# Mutating a nanobody against an XRE family transcriptional regulator

The target was a bacterial XRE family transcriptional regulator.

Target sequence: MMDLIDIHLGRRLRRRRRILGLTQQQLAGACGVRFQQIQKYECAANRMSAARLWQLAEVLEVPVSYFYEGLGQDSNADKEPEPPEPYQGKETKDLIQAFYSLSERPRQRLLDLAKSLNETDSDVVGHAFP

Starting nanobody, numbered sequentially along the chain: EVQLVESGGGTVQPGGSLRLSCEVSGTLDGISFLGWDRQAPGKQRELVATIDMGGNAQYADSVKGRFAISRDKDKNTVYLEMNNLKPEDTAVYYCDVDQFIPSSLTWRDSWGQGTQVTVSS

Predicted complex (target, then binder):
Amino acid sequence: MMDLIDIHLGRRLRRRRRILGLTQQQLAGACGVRFQQIQKYECAANRMSAARLWQLAEVLEVPVSYFYEGLGQDSNADKEPEPPEPYQGKETKDLIQAFYSLSERPRQRLLDLAKSLNETDSDVVGHAFP
Amino acid sequence: EVQLVESGGGTVQPGGSLRLSCEVSGTLDGISFLGWDRQAPGKQRELVATIDMGGNAQYADSVKGRFAISRDKDKNTVYLEMNNLKPEDTAVYYCDVDQFIPSSLTWRDSWGQGTQVTVSS
Repeated sequence: MMDLIDIHLGRRLRRRRRILGLTQQQLAGACGVRFQQIQKYECAANRMSAARLWQLAEVLEVPVSYFYEGLGQDSNADKEPEPPEPYQGKETKDLIQAFYSLSERPRQRLLDLAKSLNETDSDVVGHAFP
Repeated sequence: EVQLVESGGGTVQPGGSLRLSCEVSGTLDGISFLGWDRQAPGKQRELVATIDMGGNAQYADSVKGRFAISRDKDKNTVYLEMNNLKPEDTAVYYCDVDQFIPSSLTWRDSWGQGTQVTVSS
């Protein structure tokens, strides 16, 4: 049974191993495991224990945190899959997040621009992009 | 499915520079990394640079310090700046993605048709 976290860890393991030019056999040898174990980790067919992650991090010359980067913030295609709900749900969350990522002054300027664009006057439509 | 279009290859003398570009389109779900592979005649394809969706880059030792990968989120474009090129850098360069397909529990390797880089005197 596949776990989304295990899939993420496997993705990061595979990419790091490949960038170092290591085969699955070479990585397995360095860790004292069978080649098939690395293969299964990369496809999330087997879970990596905390001790294994530590060992792999050491061999791959990364901190353990490397394997978890992007987890919880959707490291693939950005946000969660678009729900079939009204368009405002996801788009609204994205706008709010982006808005509050700005400091106070740019945030106010963006709000002013949005109010201007929100009017139905043709000058706004012909002048600006969303 | 992802479509990748590479450009920017060519012939340069040792020590020269090139900039490769890759336009990425299609279904981007499941992509955690974008990268550049290369394949020299008679050799296996190797990954030389990779960048995650947060902009963190990694490089093969053979190109570290000479190559720089970057991406432009607005244009969905990945770049590879190649400096101080050596004859051993001669290869076909492919833009690639590692895409995990949850419905089939498989990896899909996507790459374009490649662009030739030749370093000769």

Every structure and outcome here came from prediction, and nothing was measured.

## D98→Y

Replacing the binder's CDR3 aspartate D98 with tyrosine gave a mutant that ranked worse than its parent, the starting design. The mutation exchanged a small, negatively charged side chain for a neutral aromatic one. Neither protein could be placed reliably on the target, so no contact explained the result.

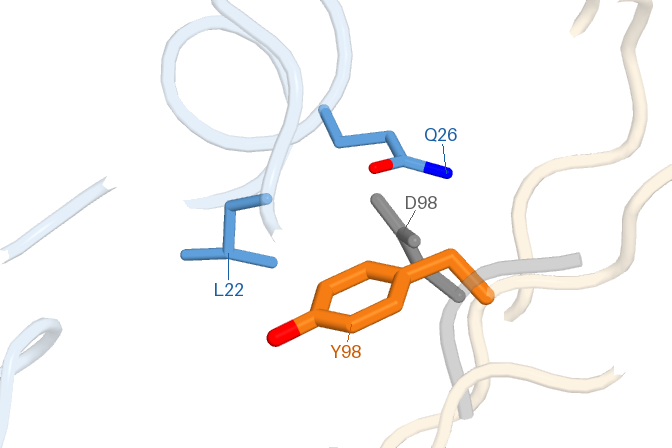
D98→Y near target L22 and Q26, with the parent overlaid on the mutant's pose, the old side chain gray, the new one orange and target residues blue. Throughout, dashed lines are the polar contacts of just the one model drawn; a bond that most other predictions lack is treated as absent in the text.

## F33→Y

Tyrosine in place of F33, in the binder's CDR1, also ranked worse. It kept the aromatic ring and added a hydroxyl capable of hydrogen bonding, but the pose remained too uncertain to identify a partner for it.

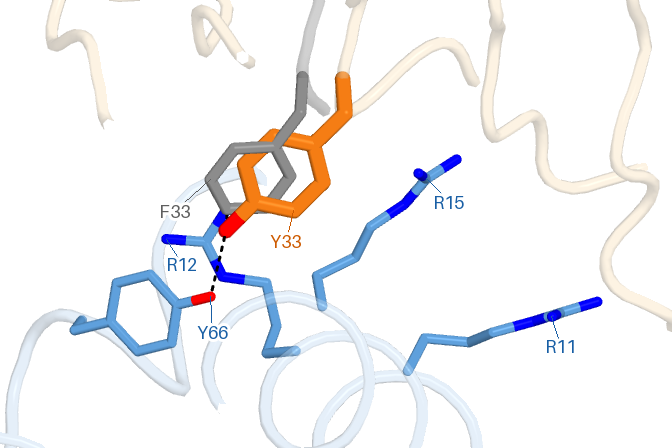
F33→Y with target R11, R12, R15 and Y66.

## G35→L

The CDR1 mutant G35→L ranked worse than the parent. Leucine added hydrophobic bulk where there had been no side chain and restricted the backbone. Without a dependable pose, the cause of the decline stayed unclear.

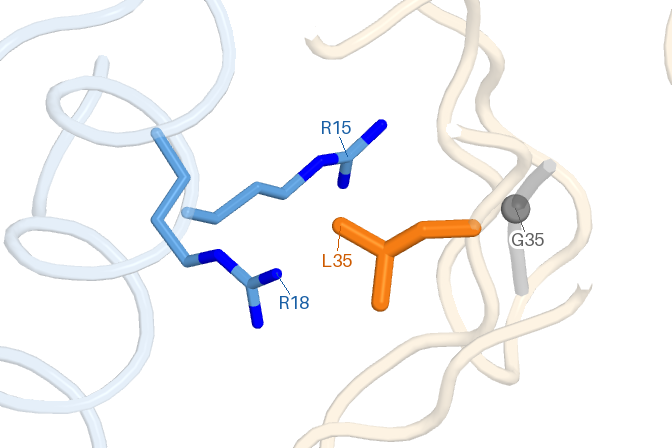
G35→L beside target R15 and R18.

## F33→L

With leucine at binder position 33, the design ranked worse. The side chain stayed hydrophobic but was branched instead of flat and aromatic. The binder's placement was again unresolved, leaving no trustworthy contacts to compare.

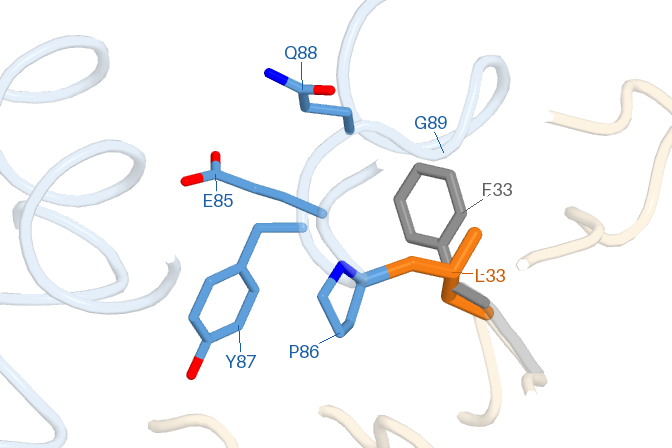
F33→L in an overlay of parent and mutant, with target E85 through G89.

## G35→E

Glutamate at binder position 35 left the ranking essentially unchanged. Whereas the parent had no reliable placement, the mutant's E35 formed a salt bridge with target R18. This charge pairing may explain why glutamate was tolerated better than leucine, but it brought no net gain, and G35 was retained.

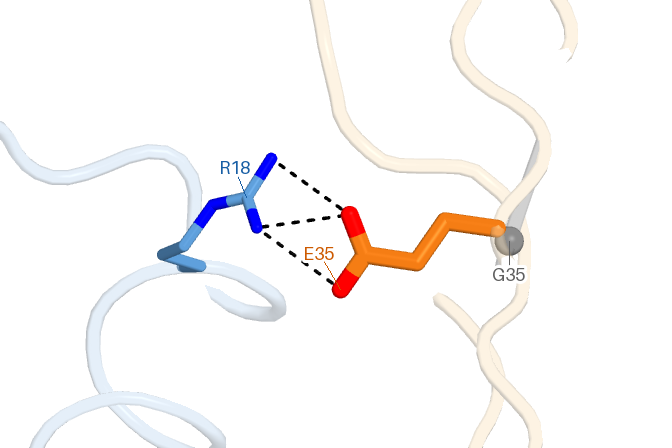
G35→E and target R18, with the parent laid onto the mutant's pose.

## F33→Q + M53→I

Combining F33→Q in CDR1 with M53→I in CDR2 produced a binder that ranked worse. One mutation replaced a ring with a neutral amide, and the other replaced a flexible hydrophobic chain with a branched one. The poses were uncertain, and the effects could not be separated.

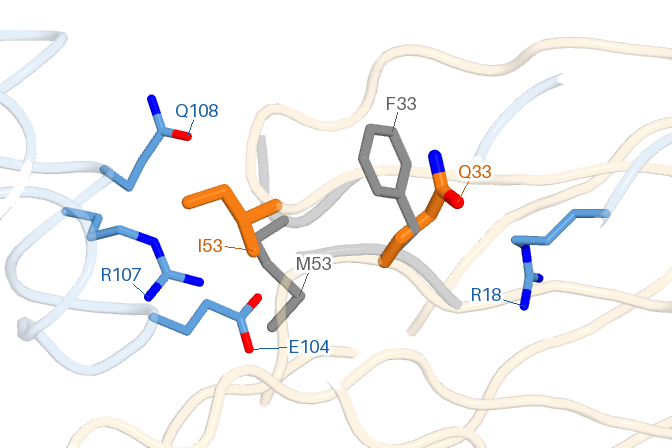
Overlay of F33→Q + M53→I with target R18, E104, R107 and Q108.

## D98→Y + D109→Y

Tyrosines at both CDR3 positions 98 and 109 ranked worse than the original aspartates. The binder lost negative charge and gained aromatic bulk without settling into a credible pose. The result echoed D98→Y alone, so it said little about position 109. The starting design remained the parent.

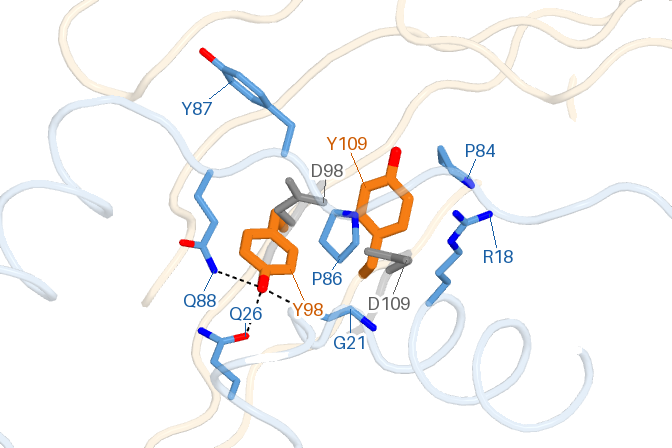
Overlay of D98→Y + D109→Y with target residues including R18, Q26, P86 and Y87.

## D96→E

The CDR3 mutant D96→E ranked far better and became the new parent. The uncertain placement gave way to a pose in which binder E96 formed a salt bridge with R18, on a target helix. Glutamate kept the charge of aspartate and added a methylene group, which may have let the carboxylate meet the arginine with better geometry.

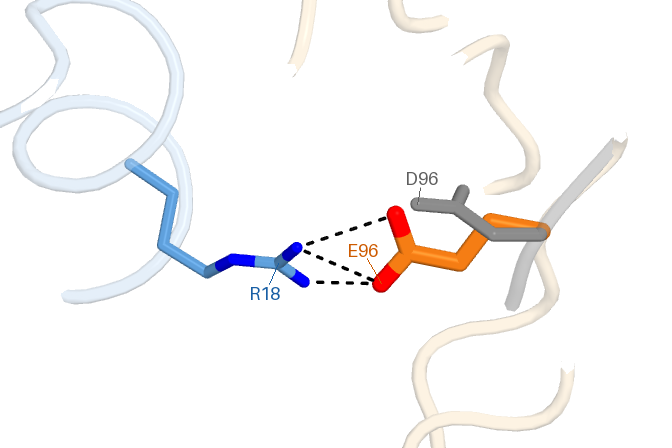
D96→E and target R18, with the old binder superimposed on the new pose.

## F33→I + D98→N

Against this new parent, F33→I + D98→N ranked far worse and was discarded. Binder F33 had rested against target R15 and R18, while binder D98 had formed salt bridges with target R14 and R18. The mutant could no longer be placed reliably. Asparagine preserved roughly the shape of aspartate without its charge, and isoleucine lacked a flat face to lay against arginine. Either loss, or both, could have been responsible.

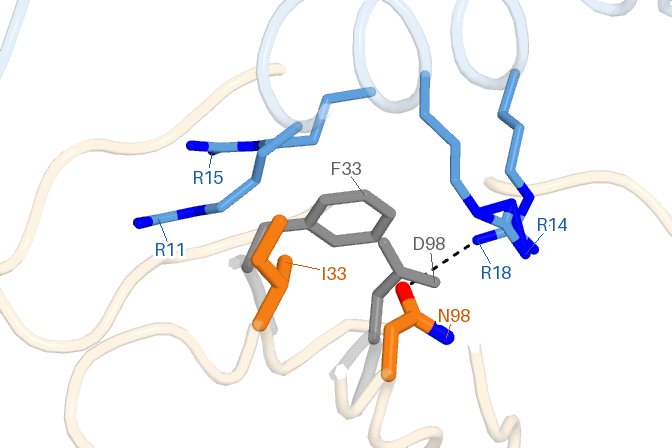
F33→I + D98→N among target R11, R14, R15 and R18.

## N56→I

Changing the binder's CDR2 residue N56 to isoleucine made little difference to the ranking. A backbone hydrogen bond to target R15 was present before and after. Because that bond did not require the asparagine side chain, the position could plausibly tolerate different chemistry. The parent kept N56.

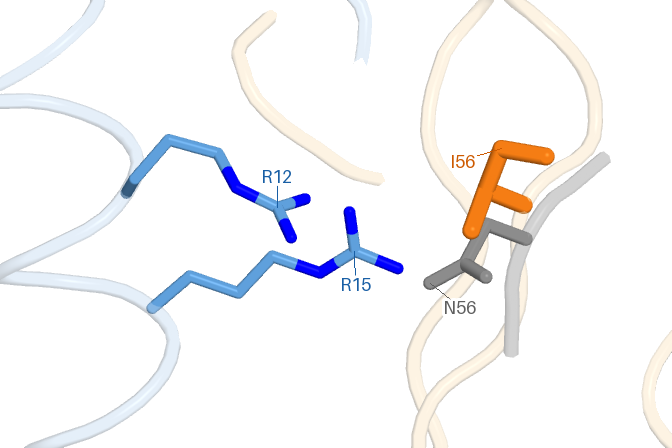
N56→I near target R12 and R15.

## Q58→E

Glutamate in place of the binder's CDR2 residue Q58 ranked better and was carried forward alongside E96. Q58 had lain against target R15 and hydrogen-bonded to target Y66. E58 preserved those contacts, packed against Y66 as well, and added a salt bridge to target R12. The likely advantage was a negative charge introduced among arginines with almost no change in shape.

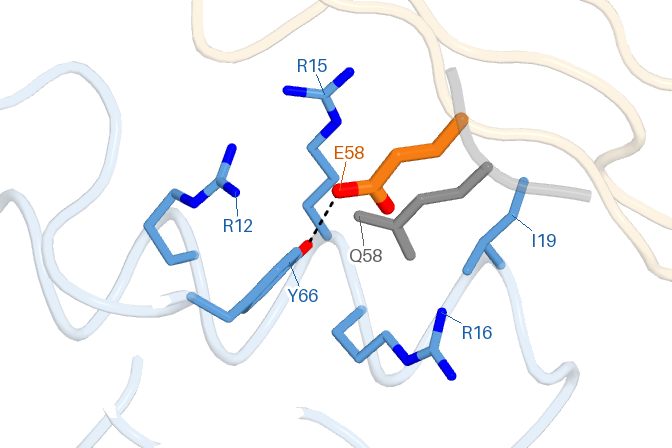
Q58→E with target R12, R15, R16, I19 and Y66.

## F33→Y + M53→K

The double mutant F33→Y + M53→K ranked worse. Binder Y33 kept the packing against target R15 and gained a hydrogen bond to target R18, while binder residue 53 only grazed target A77 in either form. The salt bridge from binder E58 moved from target R12 to R16.

These contacts did not readily explain the decline. Lysine may have been unwelcome near so positive a surface, but F33→Y had also ranked worse alone in the starting design. Neither mutation was kept.

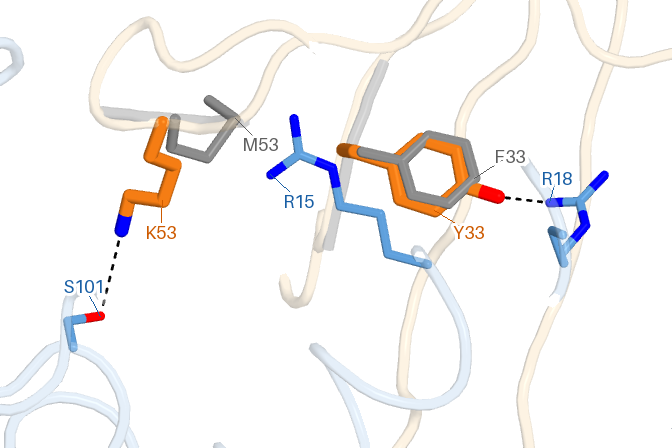
Overlay of F33→Y + M53→K with target R15, R18 and S101.

## E96→D + D98→S

Restoring aspartate at binder position 96 while changing D98 to serine ranked worse, and the parent stood. D96 still formed a salt bridge with target R18, so the shorter acid could reach it in this setting. S98 offered only a hydrogen bond to R18, where D98 had paired with the charges of target R14 and R18.

The binder also moved, rearranging the contacts of its F33, T50, D52 and E58. Lost charge at position 98 was a plausible cause, although the shortening at 96 could have contributed.

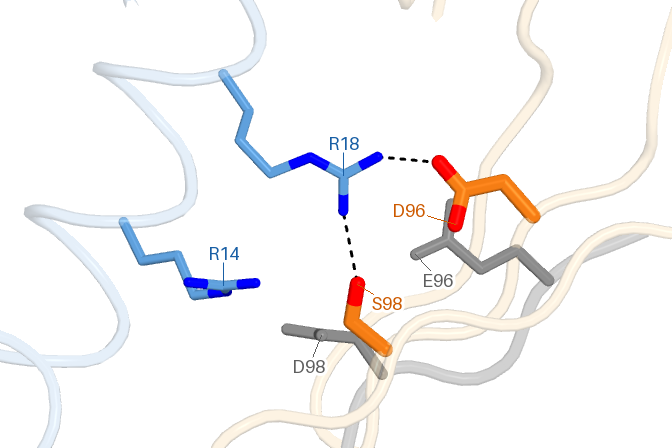
E96→D + D98→S beside target R14 and R18.

## F100→W

Enlarging the binder's CDR3 residue F100 to tryptophan gave a mutant that ranked far worse. F100 had nestled against target I7 and C43, whereas W100 lay against target M2 in an altered pose. Binder E58 lost its salt bridge to target R12, and binder W107 lost its packing against target E42. The larger ring probably did not fit where phenylalanine had, disturbing the wider interface. F100 stayed.

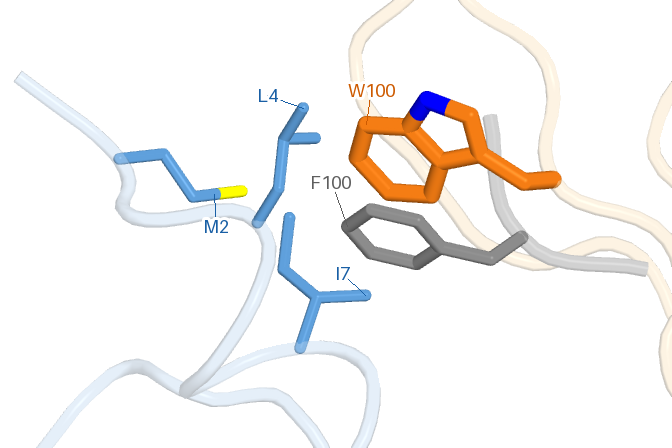
F100→W in an overlay of the two binders, with target M2, L4 and I7.

## Y59→A + L105→I

Together, Y59→A in CDR2 and L105→I in CDR3 ranked worse and were dropped. Binder residue 59 made only marginal contact with target I19 before and after, while binder residue 105 switched from target M2 to C43.

Elsewhere, binder D52 and E58 stopped packing against target R15, E58 traded target R12 for R16, and binder A60 gained contact with target I19. Looser packing around R15 may have mattered, but neither mutation could be singled out.

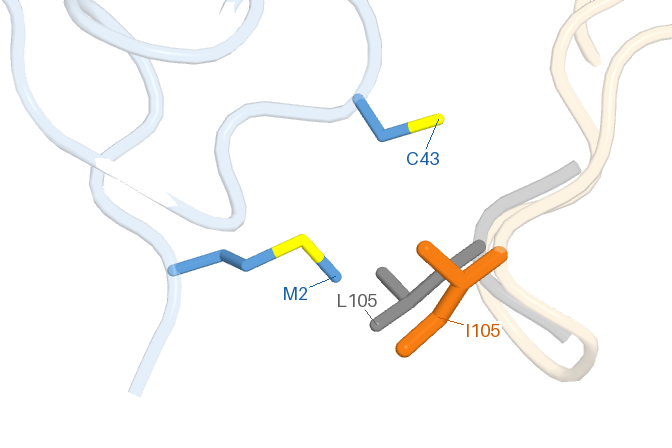
L105→I with target M2 and C43.

## D109→E

The CDR3 mutant D109→E ranked about level with the parent and was not adopted. Both acids formed salt bridges with target R14 and R18, and glutamate also packed against R18. As the pose adjusted, binder S32 and F33 made new contacts with target R11, but binder D37 lost its salt bridge to target R18, among other exchanges. With the charge conserved, gains and losses apparently balanced.

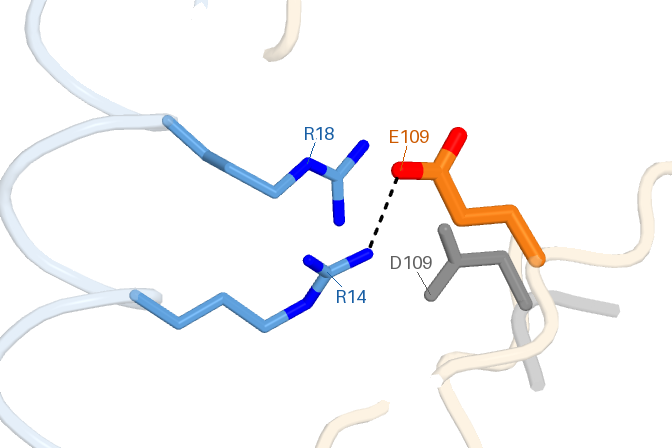
D109→E next to target R14 and R18.

## E58→P

With proline at binder position 58, the design ranked far worse, so glutamate was retained. P58 still touched target R15 in a shifted pose, but the salt bridge to target R12 was gone, as were the packing and hydrogen bond with target Y66. The loss of these interactions probably contributed, and proline's constrained backbone may have added strain.

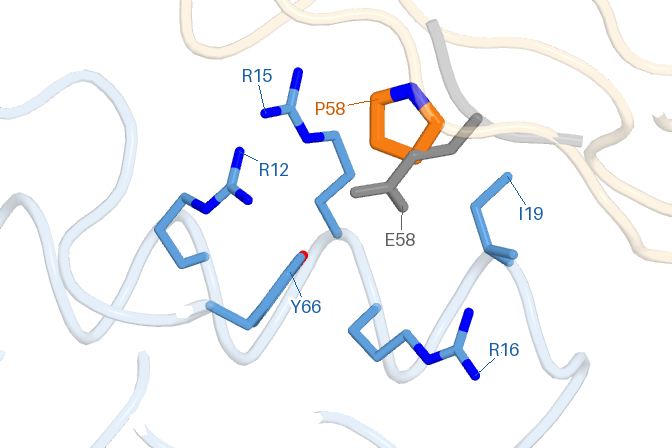
E58→P with target R12, R15, R16, I19 and Y66.

## S32→E + F33→E

Glutamates at the adjacent CDR1 positions 32 and 33 ranked better, and both were kept. Binder S32 had simply rested against target R11, and E32 added a salt bridge to that contact. Binder F33 had packed against target R15, whereas E33 packed against R11 and formed salt bridges with R11 and R15.

The binder repositioned, and its D52 gained a salt bridge to target R11 while losing its packing against R15. Binder T50 exchanged a hydrogen bond to R15 for packing against target R15 and I19, and binder E58 lost its salt bridge to target R12. Better charge complementarity was the likely benefit, although neither mutation was tested alone.

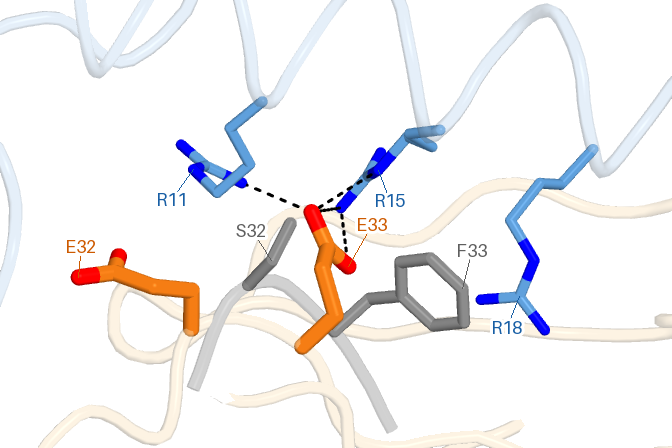
S32→E + F33→E with target R11, R15 and R18.

## S32→E + F33→E + Q58→E + D96→E

The best design overall carried these four mutations. It ranked far better than the starting nanobody, and its interface was predicted with confidence.

Final sequence: EVQLVESGGGTVQPGGSLRLSCEVSGTLDGIEELGWDRQAPGKQRELVATIDMGGNAEYADSVKGRFAISRDKDKNTVYLEMNNLKPEDTAVYYCEVDQFIPSSLTWRDSWGQGTQVTVSS

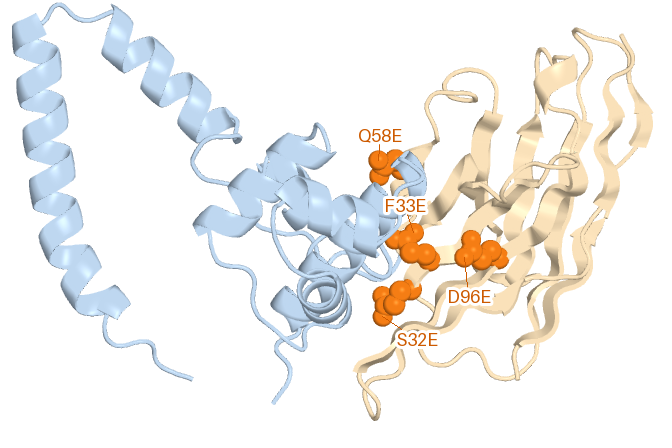
The final complex, with the target pale blue, the binder pale orange and the side chains that differ from the start as orange spheres.

## What the predictions favored

Above all, the predictions favored acidic side chains facing the target's helical arginines. Binder E32, E33 and D52 paired with target R11, and the latter two also with R15. Binder E58 paired with target R15 and R16 while hydrogen-bonding to Y66. In CDR3, E96 engaged target R18, and D98 engaged R14 and R18. Single mutations supported glutamate at 58 and 96, whereas the glutamates at 32 and 33 were supported only as a pair. Placement mattered, since an added acid at 35 and a longer one at 109 brought no gain.

Hydrophobic contacts completed the modelled interface. Binder F100 packed against target M2, I7 and C43, with binder P102 and L105 sharing that patch. Binder W107 lay against target R11, R14 and C43 and hydrogen-bonded to the backbone of target E42, while binder L47 and T50 covered target I19.

The predictions argued against tryptophan at binder position 100, proline at 58, leucine at 35, and tyrosine or leucine at 33. Every mutant lacking the acid at 98 also ranked worse, although most carried a second mutation. The favored binder met the arginines with well-placed carboxylates and kept a phenylalanine-sized ring on the hydrophobic patch.